A nanobody against a TusA family sulfurtransferase

We start with a nanobody whose three CDR loops sit against a helix and the neighbouring strands of a TusA family sulfurtransferase from Gammaproteobacteria. Every structure here is computed, and every verdict on binding comes from a prediction rather than a measurement.

The target: MPEPKQEVPLLDLSGLNCPLPVLKTKAALARMRPGDRLQVLVTHPDSVREFEVLCRGGEVEMLDFEHSDQGYSYLLRKRK

The starting nanobody: EVQLQASGGGLVQAGGSLRLSCAASRSLLSFPTMGWYRQAPGKQRELVASIKGSGKTKYPDSVKGRFAISRDNAENTVYLQMNSLKPEDTAVYYCNTKTLSGREFWGQGTQVTVSS

Here is the predicted structure of the unmutated complex.
Amino acid sequence: MPEPKQEVPLLDLSGLNCPLPVLKTKAALARMRPGDRLQVLVTHPDSVREFEVLCRGGEVEMLDFEHSDQGYSYLLRKRK
Amino acid sequence: EVQLQASGGGLVQAGGSLRLSCAASRSLLSFPTMGWYRQAPGKQRELVASIKGSGKTKYPDSVKGRFAISRDNAENTVYLQMNSLKPEDTAVYYCNTKTLSGREFWGQGTQVTVSS
């Protein structure tokens, strides 16, 4: 059965140590268009600071954030 | 570190409207959720509106349909439009956000007083 609607792409970076999650996220965003969304999964707790810094640069917006037993989920929007 | 400044409170008659503003000292792009809370004398502080960077909003039943939260990332400001005000809405209103790591930032409260 086909999906009934478009889904936000998922980038699963579980198990990677910093700075790899933020570097791979930047690389994925570079191939996307302004306004596109990206969901990123990371397990390393130091990613929280790295992703805060990423969004303070003004080119990426933090749309949602969740911390659970599974790790950290970042919902991002490319702005430029 | 972000400083939040809430404004727009005042005295209004029942049925009236007020618009609260919460100006942030820096970009809101790294803050996934912004919120408004209120606290009346002798009561616990309660959430009255929240908005995510996605635009998704939440309201308790006591204000749903009467209050509307919005955010303007270009102006680093969050608004609370309060319509059809009731005496029960009388409270000090606070805006807040928190970092991804959970450190909370609160604005100074602004008093809203609704007379009958």

Residues are numbered sequentially along each chain, without an antibody scheme. In the binder's CDR1, L29 rests on target G58 and E61 and shares a backbone hydrogen bond with M62. Binder S30 touches target C55, binder P32 covers target M62, D64 and F65, and binder R26 lies near the similarly charged target R56. In CDR2, K52 forms a salt bridge with target D64, while G53 and S54 bond to the backbone of target L63. Framework N73 hydrogen-bonds to target E61. In CDR3, L100 nestles among target E52, M62, F65 and Y74, its backbone bonding to E52.

All mutations are in the binder, and each variant is built on and compared with the best design so far, the incumbent.

1. The K52S+S54F+L100I variant is predicted to bind the target far worse. No reliable bound arrangement emerges, so we can only reason from the old contacts. Serine gives up the salt bridge to target D64, phenylalanine adds bulk beside target L63, and isoleucine moves a branch closer to the backbone at position 100. Any of these could be responsible.

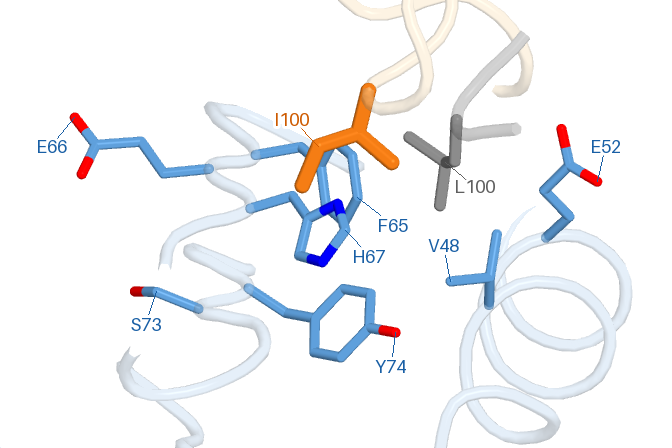
L100I overlaid on the earlier pose near target V48, E52, F65 and Y74, with the old side chain gray, the new one orange and target residues blue. Only one of the repeated predictions is pictured each time, with dashes for its possible hydrogen bonds; the text goes by what most predictions agree on, which may be fewer bonds.

2. With F31W+P32Q+L100S on the binder, predicted affinity falls far below the incumbent's. Binder F31 only grazes target M62, but P32 and L100 both cover M62 and F65. Making both polar plausibly strips that hydrophobic patch of its partners, although the variant yields no dependable complex to inspect.

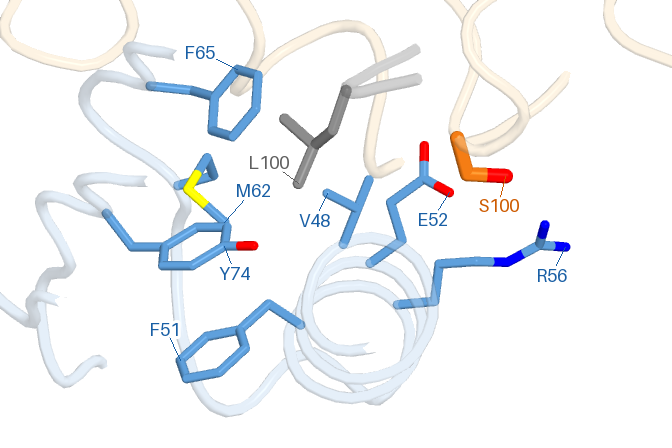
L100S overlaid on the earlier pose, with target V48, E52, M62, F65 and Y74.

3. Following L29R+G53M+S54W, modelled affinity decreases sharply, and the binder's placement becomes uncertain. All three original residues make backbone hydrogen bonds with target M62 or L63. Such bonds need the chains close together, and one or more of the new side chains may get in the way.

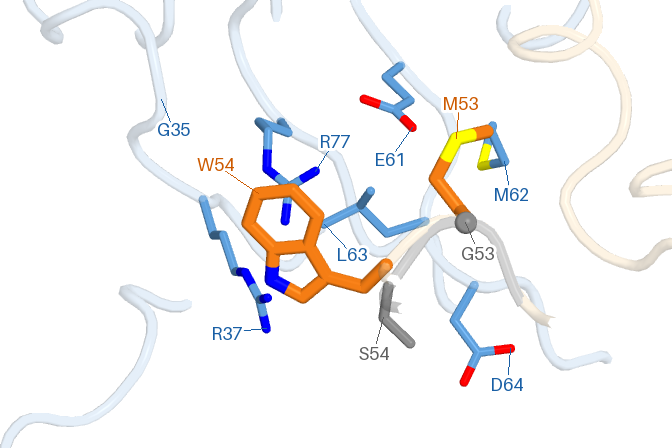
S54W and G53M overlaid on the earlier pose, near target E61, M62, L63 and D64.

4. The short version for L29A+S101G+E104D: better predicted binding, and a new incumbent. Alanine keeps leucine's contacts with target G58, E61 and M62, so the longer side chain seems dispensable. Binder S101 only brushed target V48 and E52, whereas G101 makes a backbone hydrogen bond to E52, perhaps because glycine lets the loop bend more freely. Neither residue at binder position 104 holds a lasting contact. The new bond is an attractive explanation, but the three mutations arrive together.

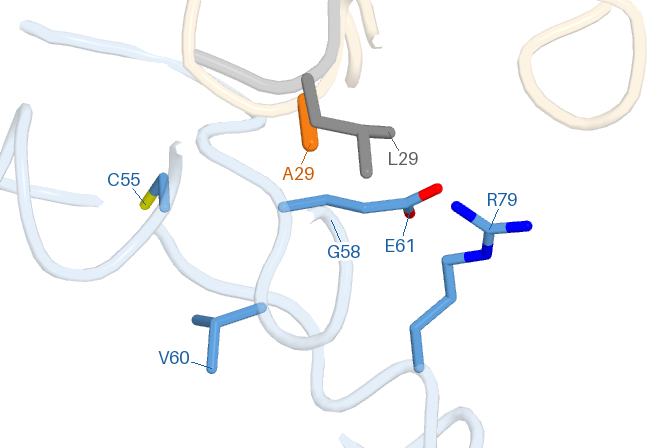
L29A, with target C55, G58, V60 and E61.

5. Introducing S27G+G53P+L100Y greatly lowers predicted affinity, leaving no trustworthy pose. Binder S27 has little contact to lose. Proline, however, constrains a backbone that bonds to target L63, and tyrosine may be too large for the space leucine fills beside target M62 and F65.

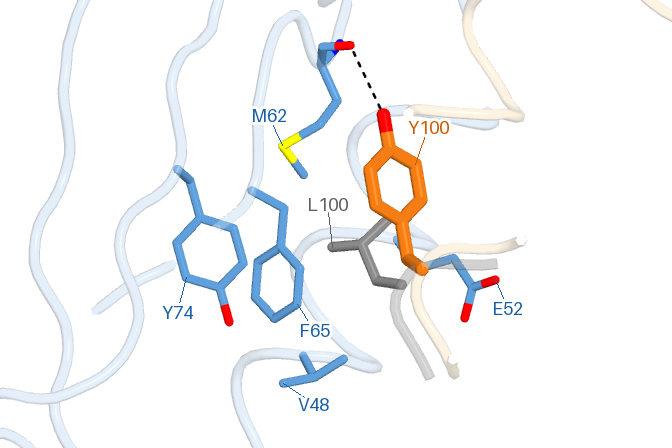
L100Y, with target V48, E52, M62, F65 and Y74.

6. The R26E+S30D+S54P variant is expected to bind much worse. On paper, glutamate turns a repulsion from target R56 into an attraction, and aspartate adds another acid near target C55. Proline at 54, though, could disturb the backbone bond to target L63. Without a credible complex, the cause stays open.

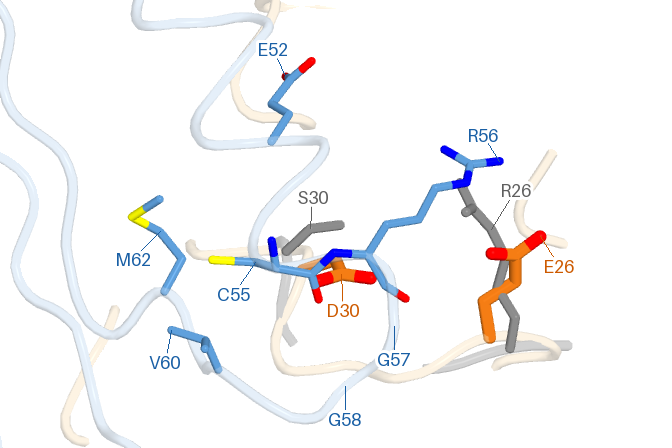
S30D and R26E overlaid on the earlier pose, near target E52, C55 and R56.

7. With R26N+A29G+G101A, computed affinity is decreased relative to the incumbent. Asparagine removes the like charge near target R56 but finds no stable partner. G29 keeps the backbone bond to target M62 while losing the packing on G58 and E61. A101 loses the bond to target E52, and binder P32 slips off target F65. These losses presumably outweigh any electrostatic relief.

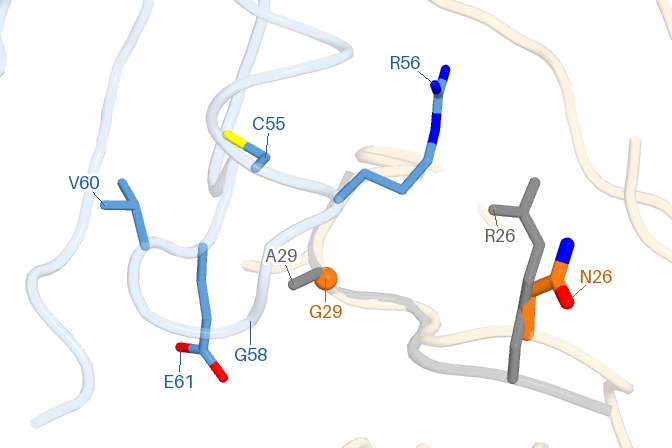
A29G and R26N, with target C55, R56, G58 and E61.

8. Following S30W, predicted affinity drops steeply. This time a single mutation is enough to leave the binding mode unresolved. Serine sits against C55 on the target's helix, and the likely inference is that an indole ring cannot fit there.

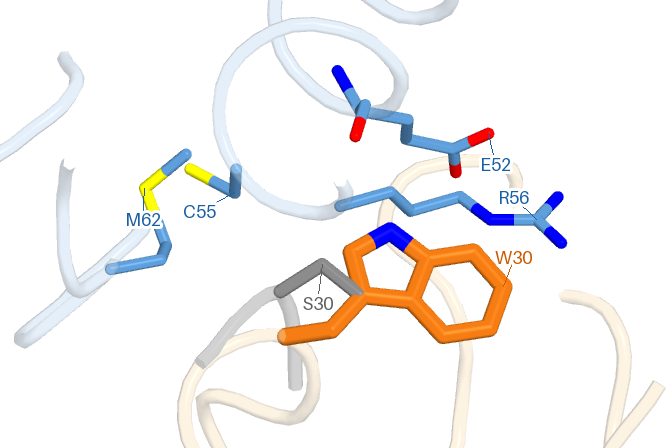
S30W, with target E52, C55, R56 and M62.

9. The short version for A29S+P32F+L100W: far worse predicted binding, with no convincing pose. Serine adds a hydroxyl where alanine meets target G58 and E61. The other two mutations bring large rings to the same patch around target M62 and F65, which may crowd it even though the chemistry is suitably hydrophobic.

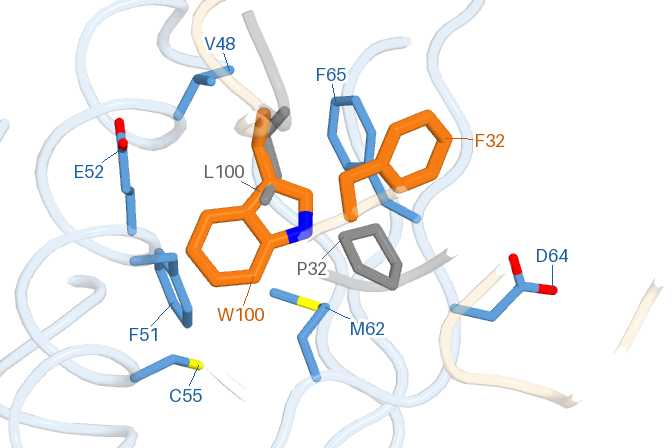
L100W and P32F, with target E52, M62, D64 and F65.

10. Introducing G53K leaves predicted affinity about where it is. Lysine keeps the backbone bond to target L63, adds packing there, and forms a salt bridge with target E61. Meanwhile CDR1 shifts: A29 gains target C55, S30 trades C55 for target E52, P32 trades target F65 for L63, and R26 leaves target R56. Gains and losses appear to cancel. Position 53 evidently has room for a long side chain, but the incumbent keeps its glycine.

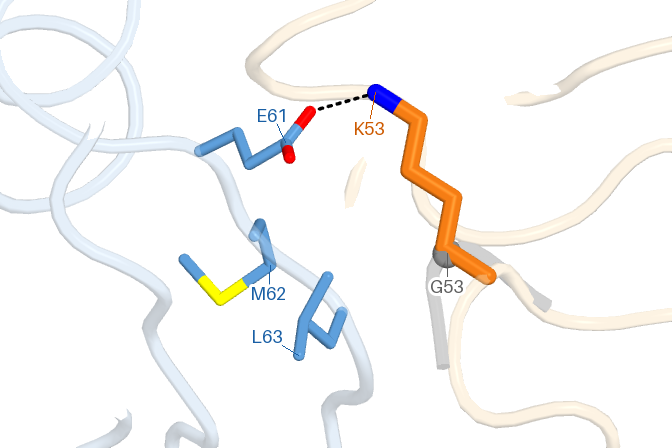
G53K, with target E61, M62 and L63.

11. The S27N variant is predicted to bind the target better. Serine only skims target R56, G58 and R79, whereas asparagine hydrogen-bonds to the backbone of R56 at the end of the helix. Its longer reach probably turns a loose encounter into a specific interaction. This mutation earns the credit alone and joins the incumbent.

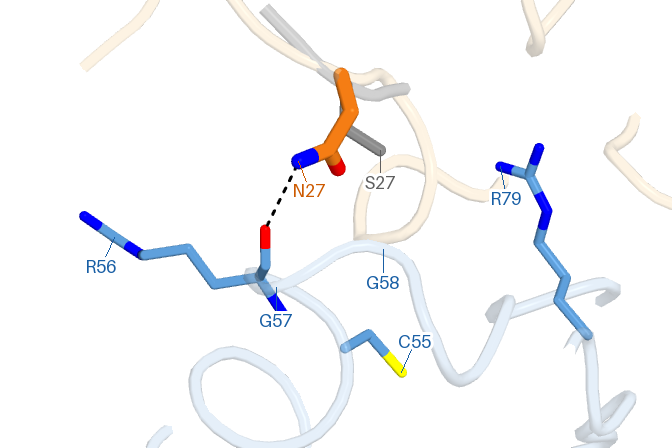
S27N, with target R56, G57, G58 and R79.

12. With P32H+S54R+L100F, modelled affinity is greatly decreased and no clear complex forms. In the incumbent, L100 now also touches target V48, along with E52, M62, F65 and Y74. A flat ring may suit that enclosure poorly, but losing proline's packing or adding arginine beside target L63 could matter as much.

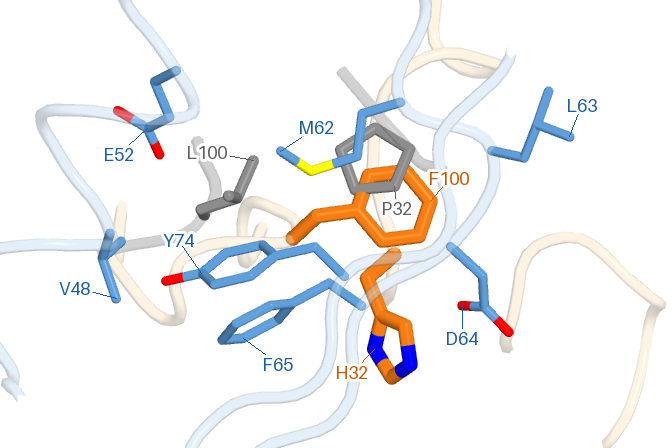
L100F and P32H, with target V48, E52, M62, D64, F65 and Y74.

13. Following A29F, predicted affinity decreases. Phenylalanine retains the contacts with target G58, E61 and M62 and even reaches target R79. Elsewhere, however, binder G101 loses its hydrogen bond to target E52. Perhaps the ring shifts the binder slightly, so that extra packing in CDR1 costs a bond in CDR3.

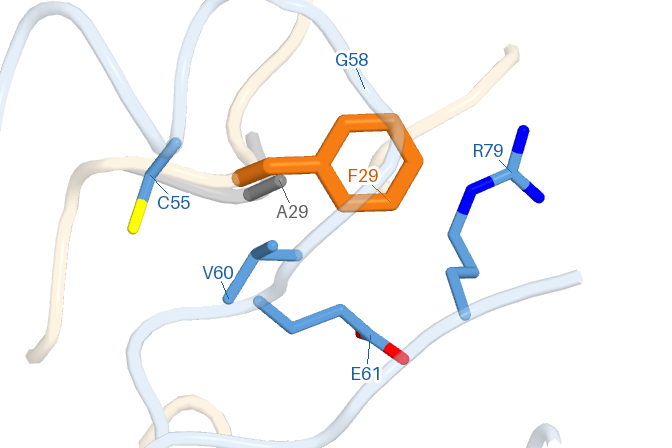
A29F, with target G58, V60, E61 and R79.

14. The short version for P32F: much worse predicted binding, and no dependable placement. Here position 32 changes alone. Proline lies compactly on target M62, D64 and F65 while stiffening its own loop, and phenylalanine may spoil either the fit or the loop's shape. This mutation could suffice to explain variant 9.

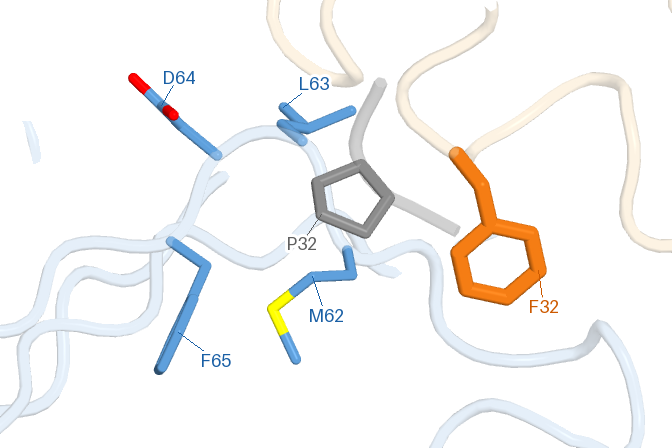
P32F overlaid on the earlier pose, with target M62, L63, D64 and F65.

15. Introducing P32S+L100Y+G101N markedly lowers expected affinity, again without a reliable complex. The mutations replace both residues covering target M62 and F65, plus the glycine that bonds to target E52. With a small polar residue at 32, a large one at 100 and less flexibility at 101, there are several suspects.

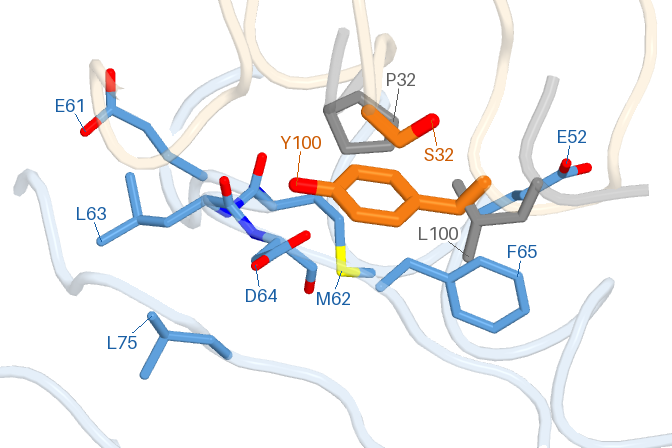
L100Y and P32S overlaid on the earlier pose, near target E52, M62, D64 and F65.

16. The S30D variant is predicted to bind about equally well. Aspartate keeps the contact with target C55 and adds packing and a salt bridge with target R56. The contacts do not explain the lack of gain, though the cost of dehydrating the charges may offset their attraction. The incumbent keeps serine, and suspicion in variant 6 shifts toward R26E or S54P.

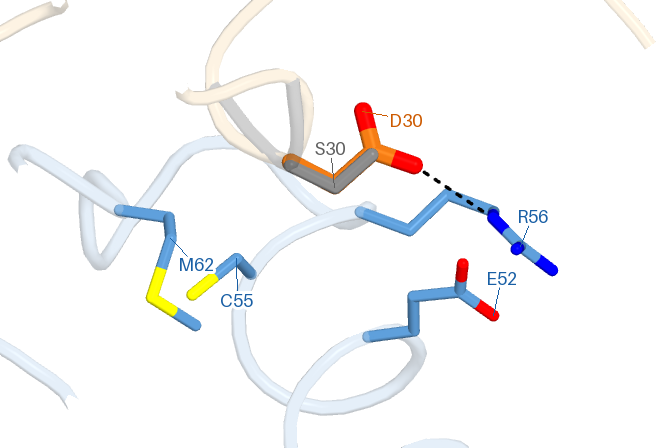
S30D, with target E52, C55 and R56.

The best design is therefore variant 11, carrying S27N+L29A+S101G+E104D. It is predicted to bind far better than the starting nanobody, with moderate confidence in the modelled interface.

Its sequence: EVQLQASGGGLVQAGGSLRLSCAASRNLASFPTMGWYRQAPGKQRELVASIKGSGKTKYPDSVKGRFAISRDNAENTVYLQMNSLKPEDTAVYYCNTKTLGGRDFWGQGTQVTVSS

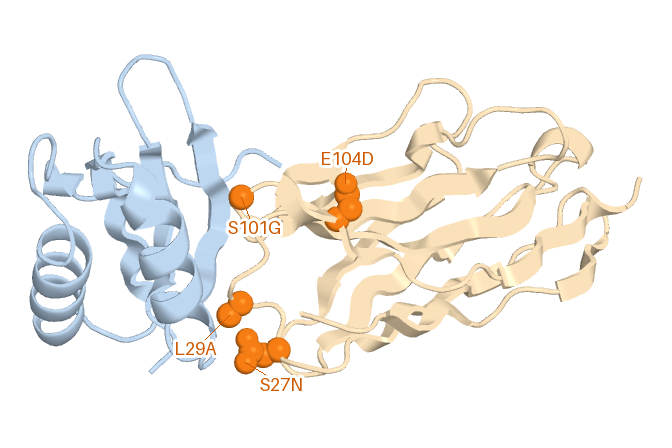
The whole final complex, with the target pale blue, the binder pale orange and side chains that differ from the start as orange spheres.

So what does this target want? The predictions favor compact, nonpolar cover for its M62 and F65, supplied by binder P32 and L100. Every variant changing either fares far worse, although only P32F is tested alone. They also favor keeping the backbone bonds from binder 29, 53 and 54 to target M62 and L63, along with binder K52's salt bridge to target D64 and binder N73's bond to target E61, though none of these is tested by removing it alone.

Around that core, the predictions favor asparagine at binder 27 to reach the backbone of target R56, alanine at 29, a small residue at 30 and, more tentatively, glycine at 101 to bond with target E52. They argue against large aromatic rings at 29, 30 and 32, and suggest caution with proline in CDR2. Extra salt bridges from binder 30 or 53 are tolerated but bring no predicted advantage.